# Lab notebook: a minibinder for a HEPN domain-containing protein

Target, HEPN domain-containing protein from Pseudomonadota: MTADSTPKHEIATELLEWAIHAFLSGSAYYSALHLAGAAEEIFAVYLRAPEHNLTPSVKSFTEGFLRISQPADDVERVKLEKWVIDRMNAPRNSVKHKKGHQDNFVEFNAEEESAEVINRAISNYFQLLGRLPLRILASIADFDAVRRVPCE

Starting binder, a minibinder of 85 residues: MDALKLYKKLEKIKDEFLRNFIFQIGRAYYNKEQIEKFFAKFGSPPEFEELLEKGDEEKVEELLEKYKKNAEKVIKILEEVKEEE

Predicted complex (target, then binder):
Amino acid sequence: MTADSTPKHEIATELLEWAIHAFLSGSAYYSALHLAGAAEEIFAVYLRAPEHNLTPSVKSFTEGFLRISQPADDVERVKLEKWVIDRMNAPRNSVKHKKGHQDNFVEFNAEEESAEVINRAISNYFQLLGRLPLRILASIADFDAVRRVPCE
Amino acid sequence: MDALKLYKKLEKIKDEFLRNFIFQIGRAYYNKEQIEKFFAKFGSPPEFEELLEKGDEEKVEELLEKYKKNAEKVIKILEEVKEEE
Repeated sequence: MTADSTPKHEIATELLEWAIHAFLSGSAYYSALHLAGAAEEIFAVYLRAPEHNLTPSVKSFTEGFLRISQPADDVERVKLEKWVIDRMNAPRNSVKHKKGHQDNFVEFNAEEESAEVINRAISNYFQLLGRLPLRILASIADFDAVRRVPCE
Repeated sequence: MDALKLYKKLEKIKDEFLRNFIFQIGRAYYNKEQIEKFFAKFGSPPEFEELLEKGDEEKVEELLEKYKKNAEKVIKILEEVKEEE
């Protein structure tokens, strides 16, 4: 059973699975966002490990976006890069922490933001599938099916 | 298209960053309208904020159109991959 030792990739897989269940419930988007964010980060550390030396989804997205956007110079590139990274991580960080007494509200669409973090976690999970003994998550198909409908 | 099938079709893209970027978009968003809405979310970079504060609506629209064209490049790649036998 829990033999006092559990691989963290099993924990991340459980977190991702329950993030998807929370999302599909239609009423727990902040929970989905938090759980998916934790899974995403655990998988990201596995990806960066020397034996894999792979690129986490946040970094891949940022670099891909920069290549497509073609900023005019290094100053514009640095500003855009920081903006993309901050934009991708702000919702996940915001539901995790209250940074002082002025930080009282979140102002984003919880459904959309949780779906994006779930997608990033799934992307990290897929890069590790076949490299770690990860179980297959049937719920990913359920998540993808819901997201195929136009978002509005 | 299931995620494994999409992943295998993208293996021909040797650039790891671009491959994973396209995989993220193609797996999460099934149609053109969803992809365009996703990229519209990123159509407010720092230079947009400066232009909006100045009320320069024409330059804001030009910059939004630039990012829409960039999204269309991603859509074209995904359509080619998904239609490939």

Every structure below, and every gain, loss or tie, is a computed estimate, not a measurement.

## 1. Histidine in place of Phe17

The mutation puts histidine in place of Phe17, in the binder's second helix. Modelled on the target, this variant associates more readily than the starting design. The starting design has no settled pose, so what Phe17 does there cannot be read. In the variant, His17 lies against the target's Thr55, Ser60 and Glu63 and hydrogen-bonds to Ser60. These neighbors are mostly polar, which probably suits an imidazole better than a plain phenyl ring. His17 is carried forward into the baseline.

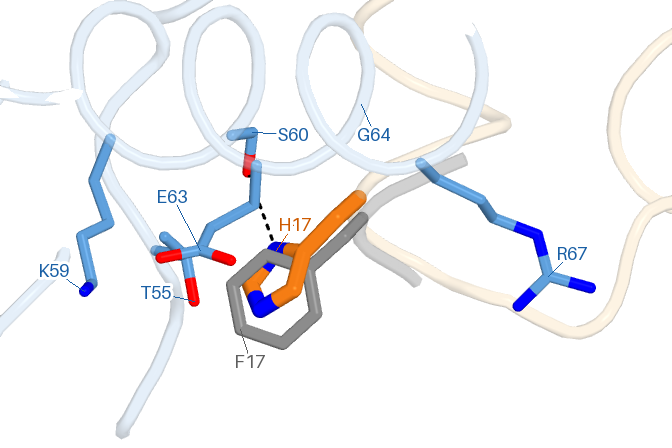
Close-up of histidine (orange) in place of Phe17 (gray), with target residues Thr55, Ser60 and Glu63 among those in blue. In every panel, a dashed line is a polar contact in that particular model; the text follows the consensus of the predictions, so the two can differ.

## 2. Tyrosine in place of Phe42

The mutation puts tyrosine in place of Phe42, in the binder's third helix. Under it, the interface with the target is predicted to become stronger. In the baseline, Phe42 packs against the target's Phe65, Arg87 and Met88, and its backbone hydrogen-bonds to Trp83. Tyr42 keeps the three packing contacts, adds Phe61, Val84 and Glu116, and hydrogen-bonds to Glu116, while the backbone bond to Trp83 goes. Elsewhere, the binder's Arg27 loses a hydrogen bond to the backbone of the target's Asn119. The likely advantage is that tyrosine keeps the aromatic ring and adds a hydroxyl that can pair with an acid. Tyr42 joins the baseline.

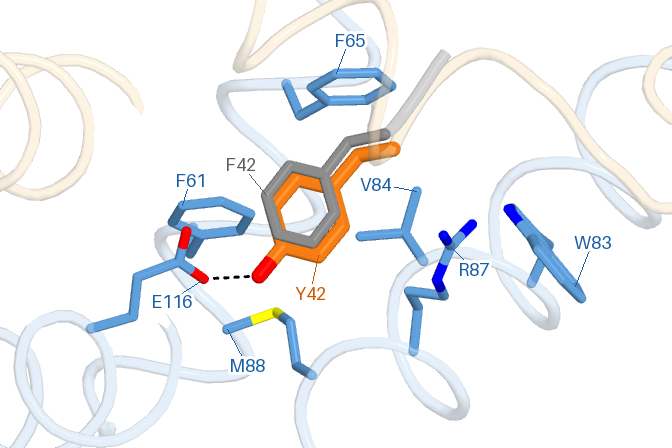
Close-up of tyrosine in place of Phe42, with target residues Phe65, Arg87, Met88 and Glu116 among those drawn.

## 3. Valine in place of Ser44

The mutation puts valine in place of Ser44, in a binder loop. The way I see it, this is a large predicted loss for binding. Yet the listed contact does not change: in both versions, the backbone of residue 44 hydrogen-bonds to the target's Trp83. The contacts therefore leave the size of the drop unexplained. Valine is bulkier and greasier than serine, and the loop may tolerate that poorly, but this is only a guess. The baseline keeps Ser44.

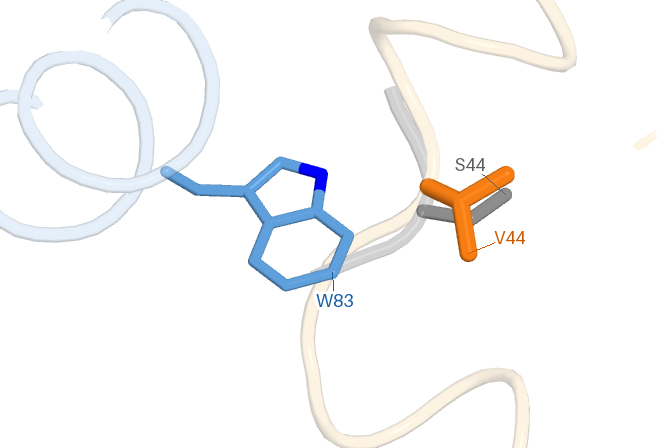
Close-up of valine in place of Ser44, with the target's Trp83.

## 4. Asparagine in place of Phe23

The mutation puts asparagine in place of Phe23, in the binder's second helix. Here is the call: predicted binding is down. Phe23 packs against the target's Ser123 and Phe126 in the baseline, whereas Asn23 holds no lasting contact with the target. The binder's Leu4 also loses its packing on Phe126. A small polar side chain probably offers little to a hydrophobic neighbor such as Phe126. Phe23 stays in the baseline.

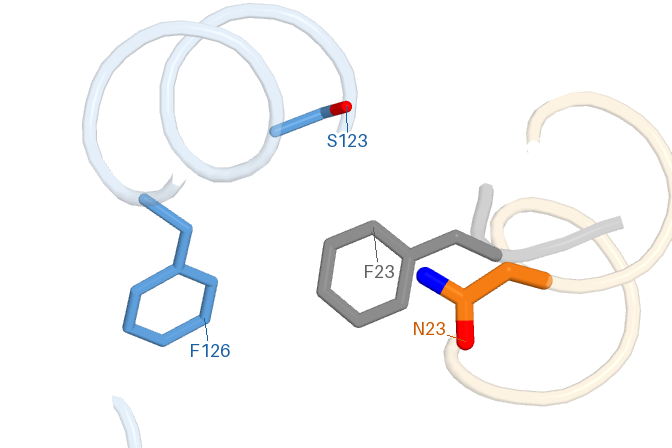
Close-up of asparagine in place of Phe23, with target residues Ser123 and Phe126.

## 5. Glutamate in place of Tyr30, with arginine in place of Lys73

Two mutations arrive together: glutamate in place of Tyr30, in a loop, and arginine in place of Lys73, in the fifth helix. The variant carrying both is predicted to associate more readily than the baseline.

Residue 30 packs against the target's Arg148 before and after, but now brings a negative charge to a positive neighbor. Arg73 keeps what Lys73 had, namely hydrogen bonds to the backbone of Ile68 and to Gln70 and packing on Ile68, and adds packing on Gln70. Elsewhere, the binder's Glu16 now packs on Thr55, Asn20 hydrogen-bonds to Gln127, and the backbone of Arg27 bonds to Arg148. His17 loses its packing on Ser60, and Tyr42 its packing on Val84.

Opposite charges at residue 30 may help, but nothing here separates the two mutations. Both are carried forward.

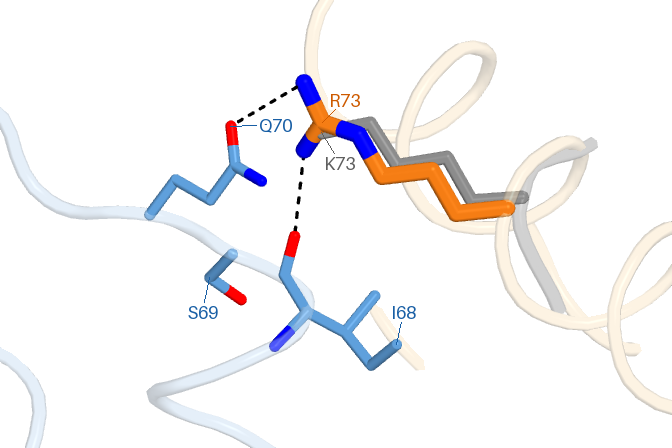
Close-up of arginine in place of Lys73, with target residues Ile68, Ser69 and Gln70.

## 6. Glutamate in place of Pro45

The mutation puts glutamate in place of Pro45, in a binder loop. The interface with the target is predicted to become weaker. Pro45 packs against the target's Trp83, while Glu45 makes only slight contact with Trp83 and Arg87. There are gains elsewhere, including a salt bridge from the binder's Lys66 to the target's Glu76, but they do not make up the difference. A charged chain is probably a poorer partner for the tryptophan ring than compact, nonpolar proline. The baseline keeps Pro45.

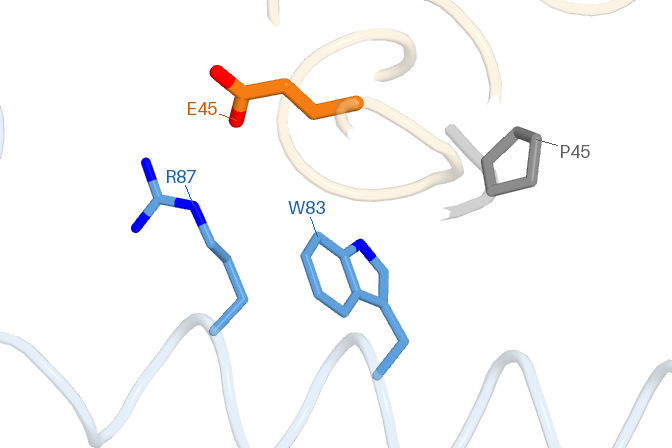
Close-up of glutamate in place of Pro45, the old binder laid onto the new pose, with target residues Trp83 and Arg87.

## 7. Aspartate in place of Pro45

The same position now takes the shorter acid, aspartate in place of Pro45. The way I see it, this too is a predicted loss for binding. Unlike Glu45, Asp45 still packs against the target's Trp83, so lost contact at this position cannot be the whole story. Some contacts shift elsewhere: the binder's Tyr29 loses a hydrogen bond to Arg147, and Asn70 loses one to Ser69. Both acids bring a charge to the side of a tryptophan, which may be the shared cost. Pro45 remains in the baseline.

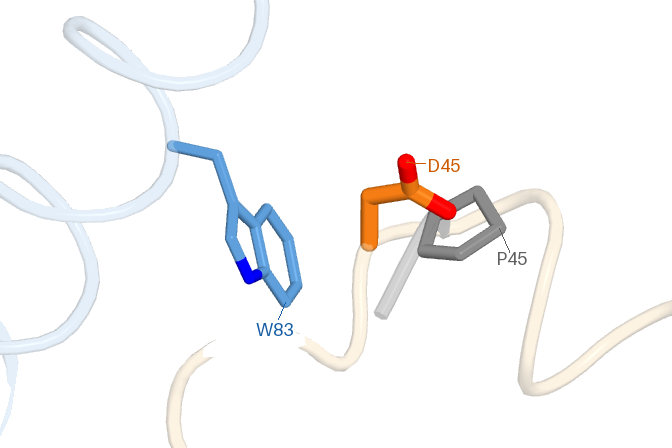
Close-up of aspartate in place of Pro45, with the target's Trp83.

## 8. Glutamate in place of Asp15, with lysine in place of Ile77

This variant combines glutamate in place of Asp15, in a loop, with lysine in place of Ile77, in the fifth helix. Here is the call for the pair: predicted binding is sharply down. In the baseline, Asp15 forms a salt bridge with the target's Arg67, and Ile77 makes slight contact with Ile68. The variant settles into no reliable pose, so its own contacts cannot be read. Glutamate keeps the negative charge on a longer chain, while lysine replaces a greasy side chain with a charged one. Either change could be responsible, or both. Neither is kept.

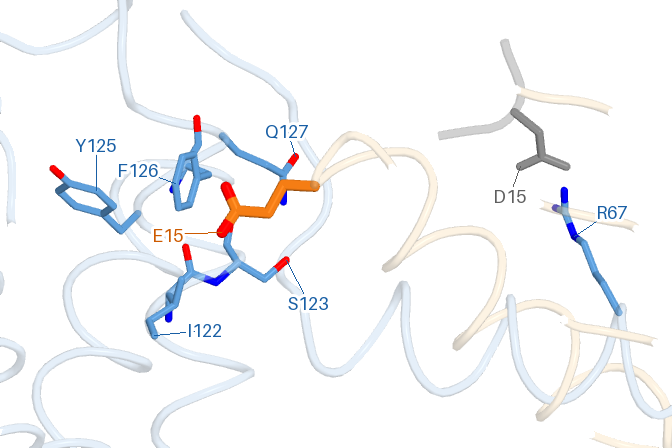
Close-up of glutamate in place of Asp15, the variant laid onto the earlier design's pose, with target residues including Arg67 and Phe126.

## 9. Methionine in place of Phe38

The mutation puts methionine in place of Phe38, in the binder's third helix. The variant is predicted to associate more readily than the baseline. Residue 38 packs against the target's Phe61 and Phe65 in both versions, so the flexible methionine seems to serve this greasy spot at least as well as the ring. Elsewhere, the binder's Gln24 gains a hydrogen bond to the backbone of Ser57, while contacts from His17 to Arg67, Asn20 to Ser60 and Tyr29 to Arg147 disappear. That mixed tally does not fully explain the gain. Met38 joins the baseline.

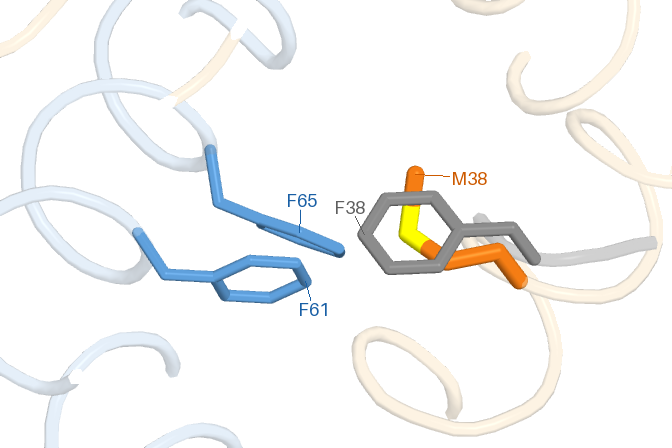
Close-up of methionine in place of Phe38, with target residues Phe61 and Phe65.

## 10. Methionine in place of Phe39

The mutation moves one residue along, with methionine in place of Phe39. The interface with the target is predicted to become much weaker. Phe39 packs against the target's Phe65 and Ile68, but Met39 reaches only Phe65. The binder's Lys41 also loses its salt bridge with Glu112, although Glu30 gains one with Arg148. Here the aromatic ring appears to matter, in contrast to residue 38. Phe39 stays.

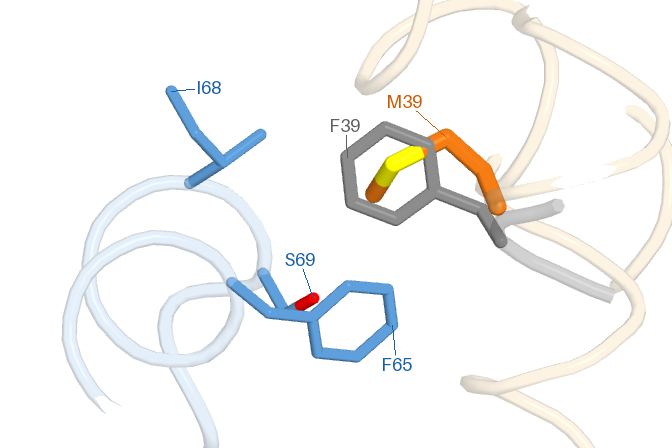
Close-up of methionine in place of Phe39, with target residues Phe65, Ile68 and Ser69.

## 11. Lysine in place of Arg27, with methionine in place of Phe39

This variant pairs lysine in place of Arg27, in the second helix, with methionine in place of Phe39. The way I see it, the pair is a large predicted loss for binding. Lys27 preserves the hydrogen bond to the target's Asn119, the packing on Ile122 and the salt bridge with Asp144, but its backbone no longer bonds to Arg148. Met39 again drops Ile68. Since methionine at 39 is already costly alone, the result says little about lysine at 27. The baseline is unchanged.

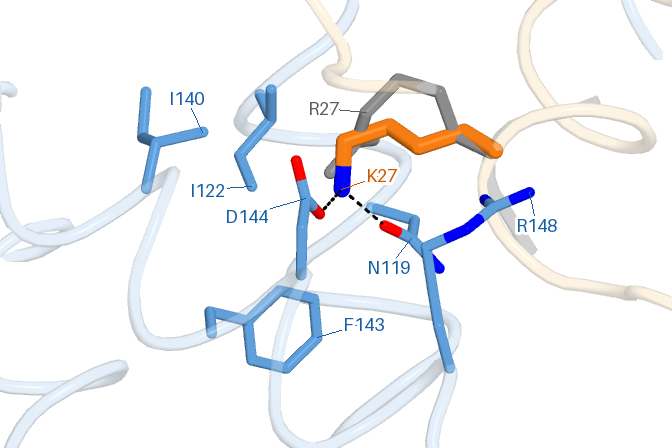
Close-up of lysine in place of Arg27, with target residues including Asn119, Ile122, Asp144 and Arg148.

## 12. Isoleucine in place of Gln24, with valine in place of Lys66

The variant carries isoleucine in place of Gln24, in the second helix, and valine in place of Lys66, in the fifth. Here is the call: predicted binding is down. Gln24 hydrogen-bonds to Ser60 and to the backbone of Ser57, packs on Phe61 and Ser123, and bonds through its own backbone to Asn119. Ile24 has packing alone, on Ser57, Phe61 and Ser123. Lys66 bonds to the backbone of Ser69, and Val66 holds nothing. Neither replacement side chain can hydrogen-bond, a plausible shared cost, though the two are not separated. Neither is kept.

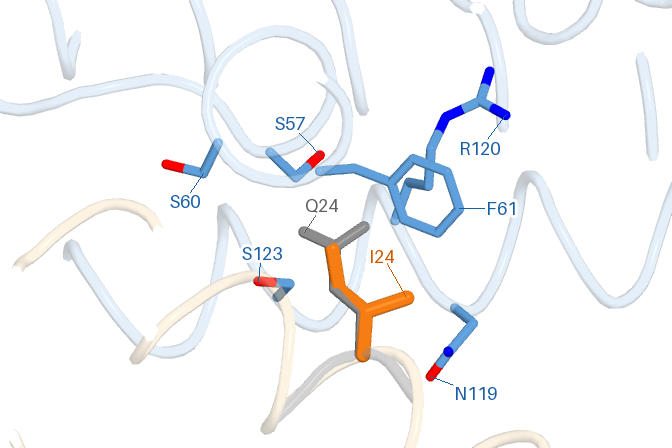
Close-up of isoleucine in place of Gln24, with target residues including Ser57, Ser60, Phe61 and Asn119.

## 13. Asparagine in place of Gln24, with asparagine in place of Ala28

Both mutations introduce asparagine in the second helix, in place of Gln24 and in place of Ala28. The variant is predicted to associate less readily than the baseline. Asn24 retains only slight contact with the target's Ser57, while residue 28 grazes Asn119, Arg147 and Arg148 before and after. Asparagine is polar like glutamine but shorter, which may be why the contacts at 24 fall away. A cost from Asn28 cannot be excluded. The baseline stands.

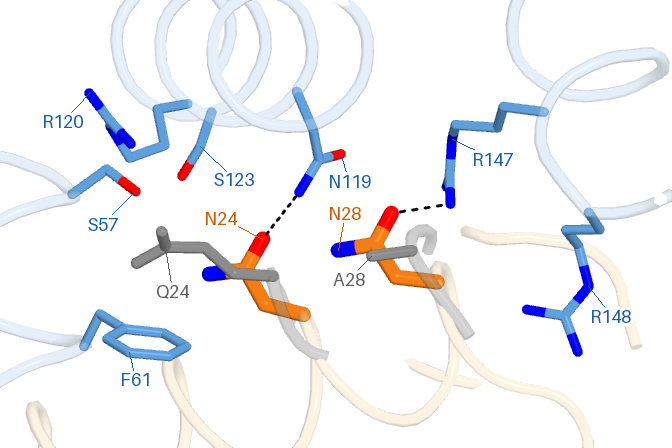
Close-up of asparagine in place of Gln24 and of Ala28, with target residues including Ser57, Phe61, Asn119 and Arg148.

## 14. Tryptophan in place of Arg27

The mutation puts tryptophan in place of Arg27. The interface with the target is predicted to become weaker. Trp27 packs on the target's Asn119 and Asp144 and hydrogen-bonds to Asp144, but the salt bridge with that acid is gone, as are the contacts with Ile122 and Arg148. Tryptophan has no positive charge to offer an aspartate, the likeliest reason for the drop. Arg27 stays in the baseline.

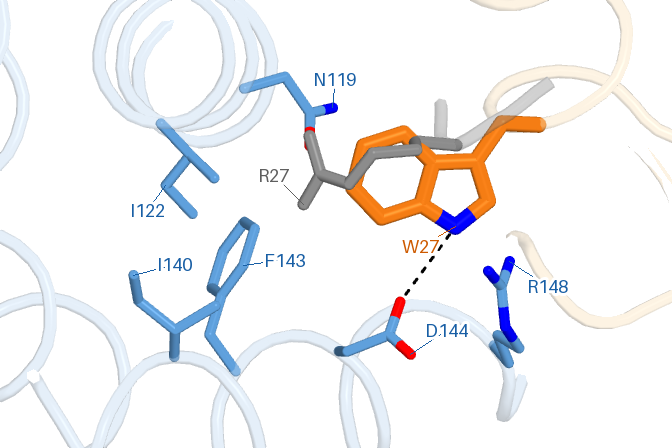
Close-up of tryptophan in place of Arg27, with target residues including Asn119, Ile122, Asp144 and Arg148.

## 15. Tyrosine in place of Phe39

The mutation puts tyrosine in place of Phe39. The way I see it, this is a predicted loss for binding. Tyr39 still packs on the target's Phe65 and Ile68, and even adds a hydrogen bond to the backbone of Phe65. The contacts therefore do not explain the result; a polar hydroxyl in a greasy setting may carry a cost they don't show. Phe39 remains.

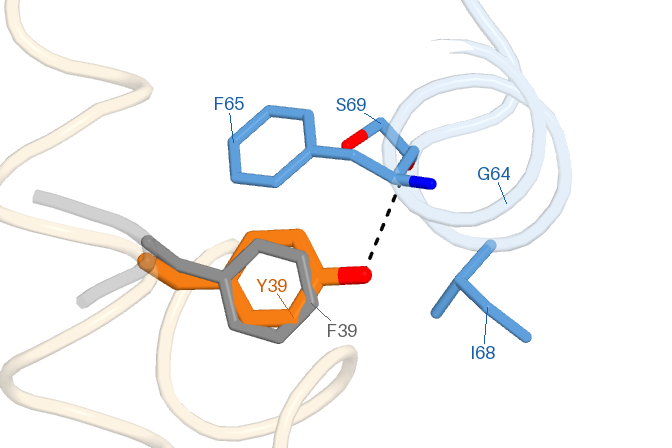
Close-up of tyrosine in place of Phe39, with target residues Gly64, Phe65, Ile68 and Ser69.

## 16. Isoleucine in place of Tyr7

The mutation puts isoleucine in place of Tyr7, in the binder's first helix. Here is the call: predicted binding is flat. Both side chains pack on the target's Phe126, which seems to need only a hydrophobic partner here. The binder's Tyr29 loses its hydrogen bond to Glu116, without visible penalty. The baseline keeps Tyr7.

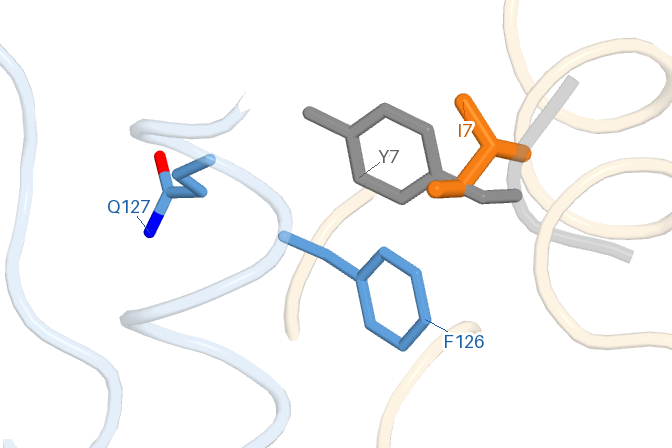
Close-up of isoleucine in place of Tyr7, with target residues Phe126 and Gln127.

## 17. Phenylalanine in place of Tyr29

The mutation puts phenylalanine in place of Tyr29, in a loop. The variant is predicted to associate about as readily as the baseline. Tyr29 hydrogen-bonds to the target's Glu116; Phe29, lacking the hydroxyl, only grazes Arg147. That bond appears dispensable, perhaps because the binder's Tyr42 and Lys41 also engage Glu116. Tyr29 stays.

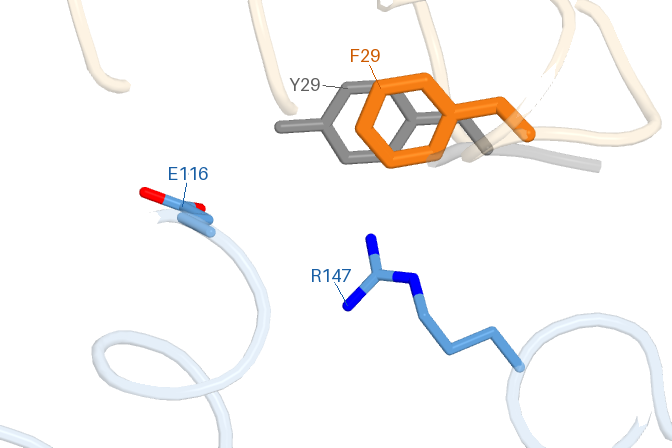
Close-up of phenylalanine in place of Tyr29, with target residues Glu116 and Arg147.

## The best design

The overall best is the baseline set in trial 9, carrying His17, Glu30, Met38, Tyr42 and Arg73. It is predicted to bind far better than the starting design, and its modelled pose is now confident.

Best design: MDALKLYKKLEKIKDEHLRNFIFQIGRAYENKEQIEKMFAKYGSPPEFEELLEKGDEEKVEELLEKYKKNAERVIKILEEVKEEE

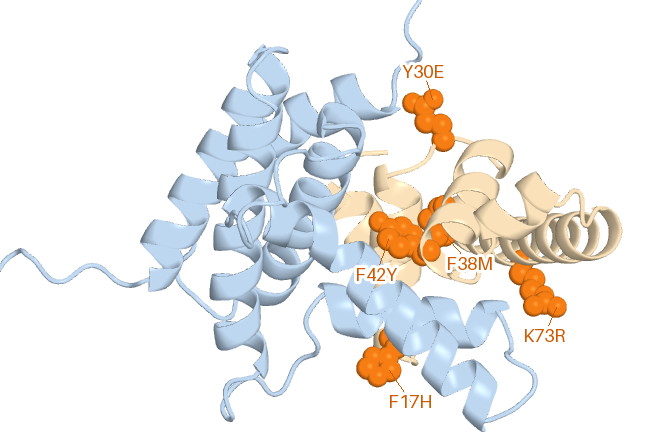
The whole complex, target in pale blue and binder in pale orange, with the side chains that differ from the start as orange spheres.

## What this target wants from a binder

The predictions favor a greasy core with polar and charged contacts around it. For the core, they favor phenylalanine at binder position 39, against the target's Phe65 and Ile68, where both methionine and tyrosine lose. Position 38 accepts methionine against Phe61 and Phe65. Position 23 favors phenylalanine over asparagine beside Phe126, while position 7 can be tyrosine or isoleucine.

Around the core, the predictions favor tyrosine at 42, which combines packing with a hydrogen bond to Glu116, and histidine at 17 among Thr55, Ser60 and Glu63. Arginine at 27 suits Asp144 better than tryptophan does; lysine there is unresolved. Glutamine at 24 looks valuable, but both of its replacements came with a second mutation. Glutamate at 30 and arginine at 73 are favored only as a pair.

In the loop facing Trp83, the predictions favor keeping Pro45 and Ser44, avoiding acids at the first and valine at the second. Asp15, paired with Arg67, is also best left alone, though its one test was shared with a change at Ile77. The hydroxyl of Tyr29 seems free to go.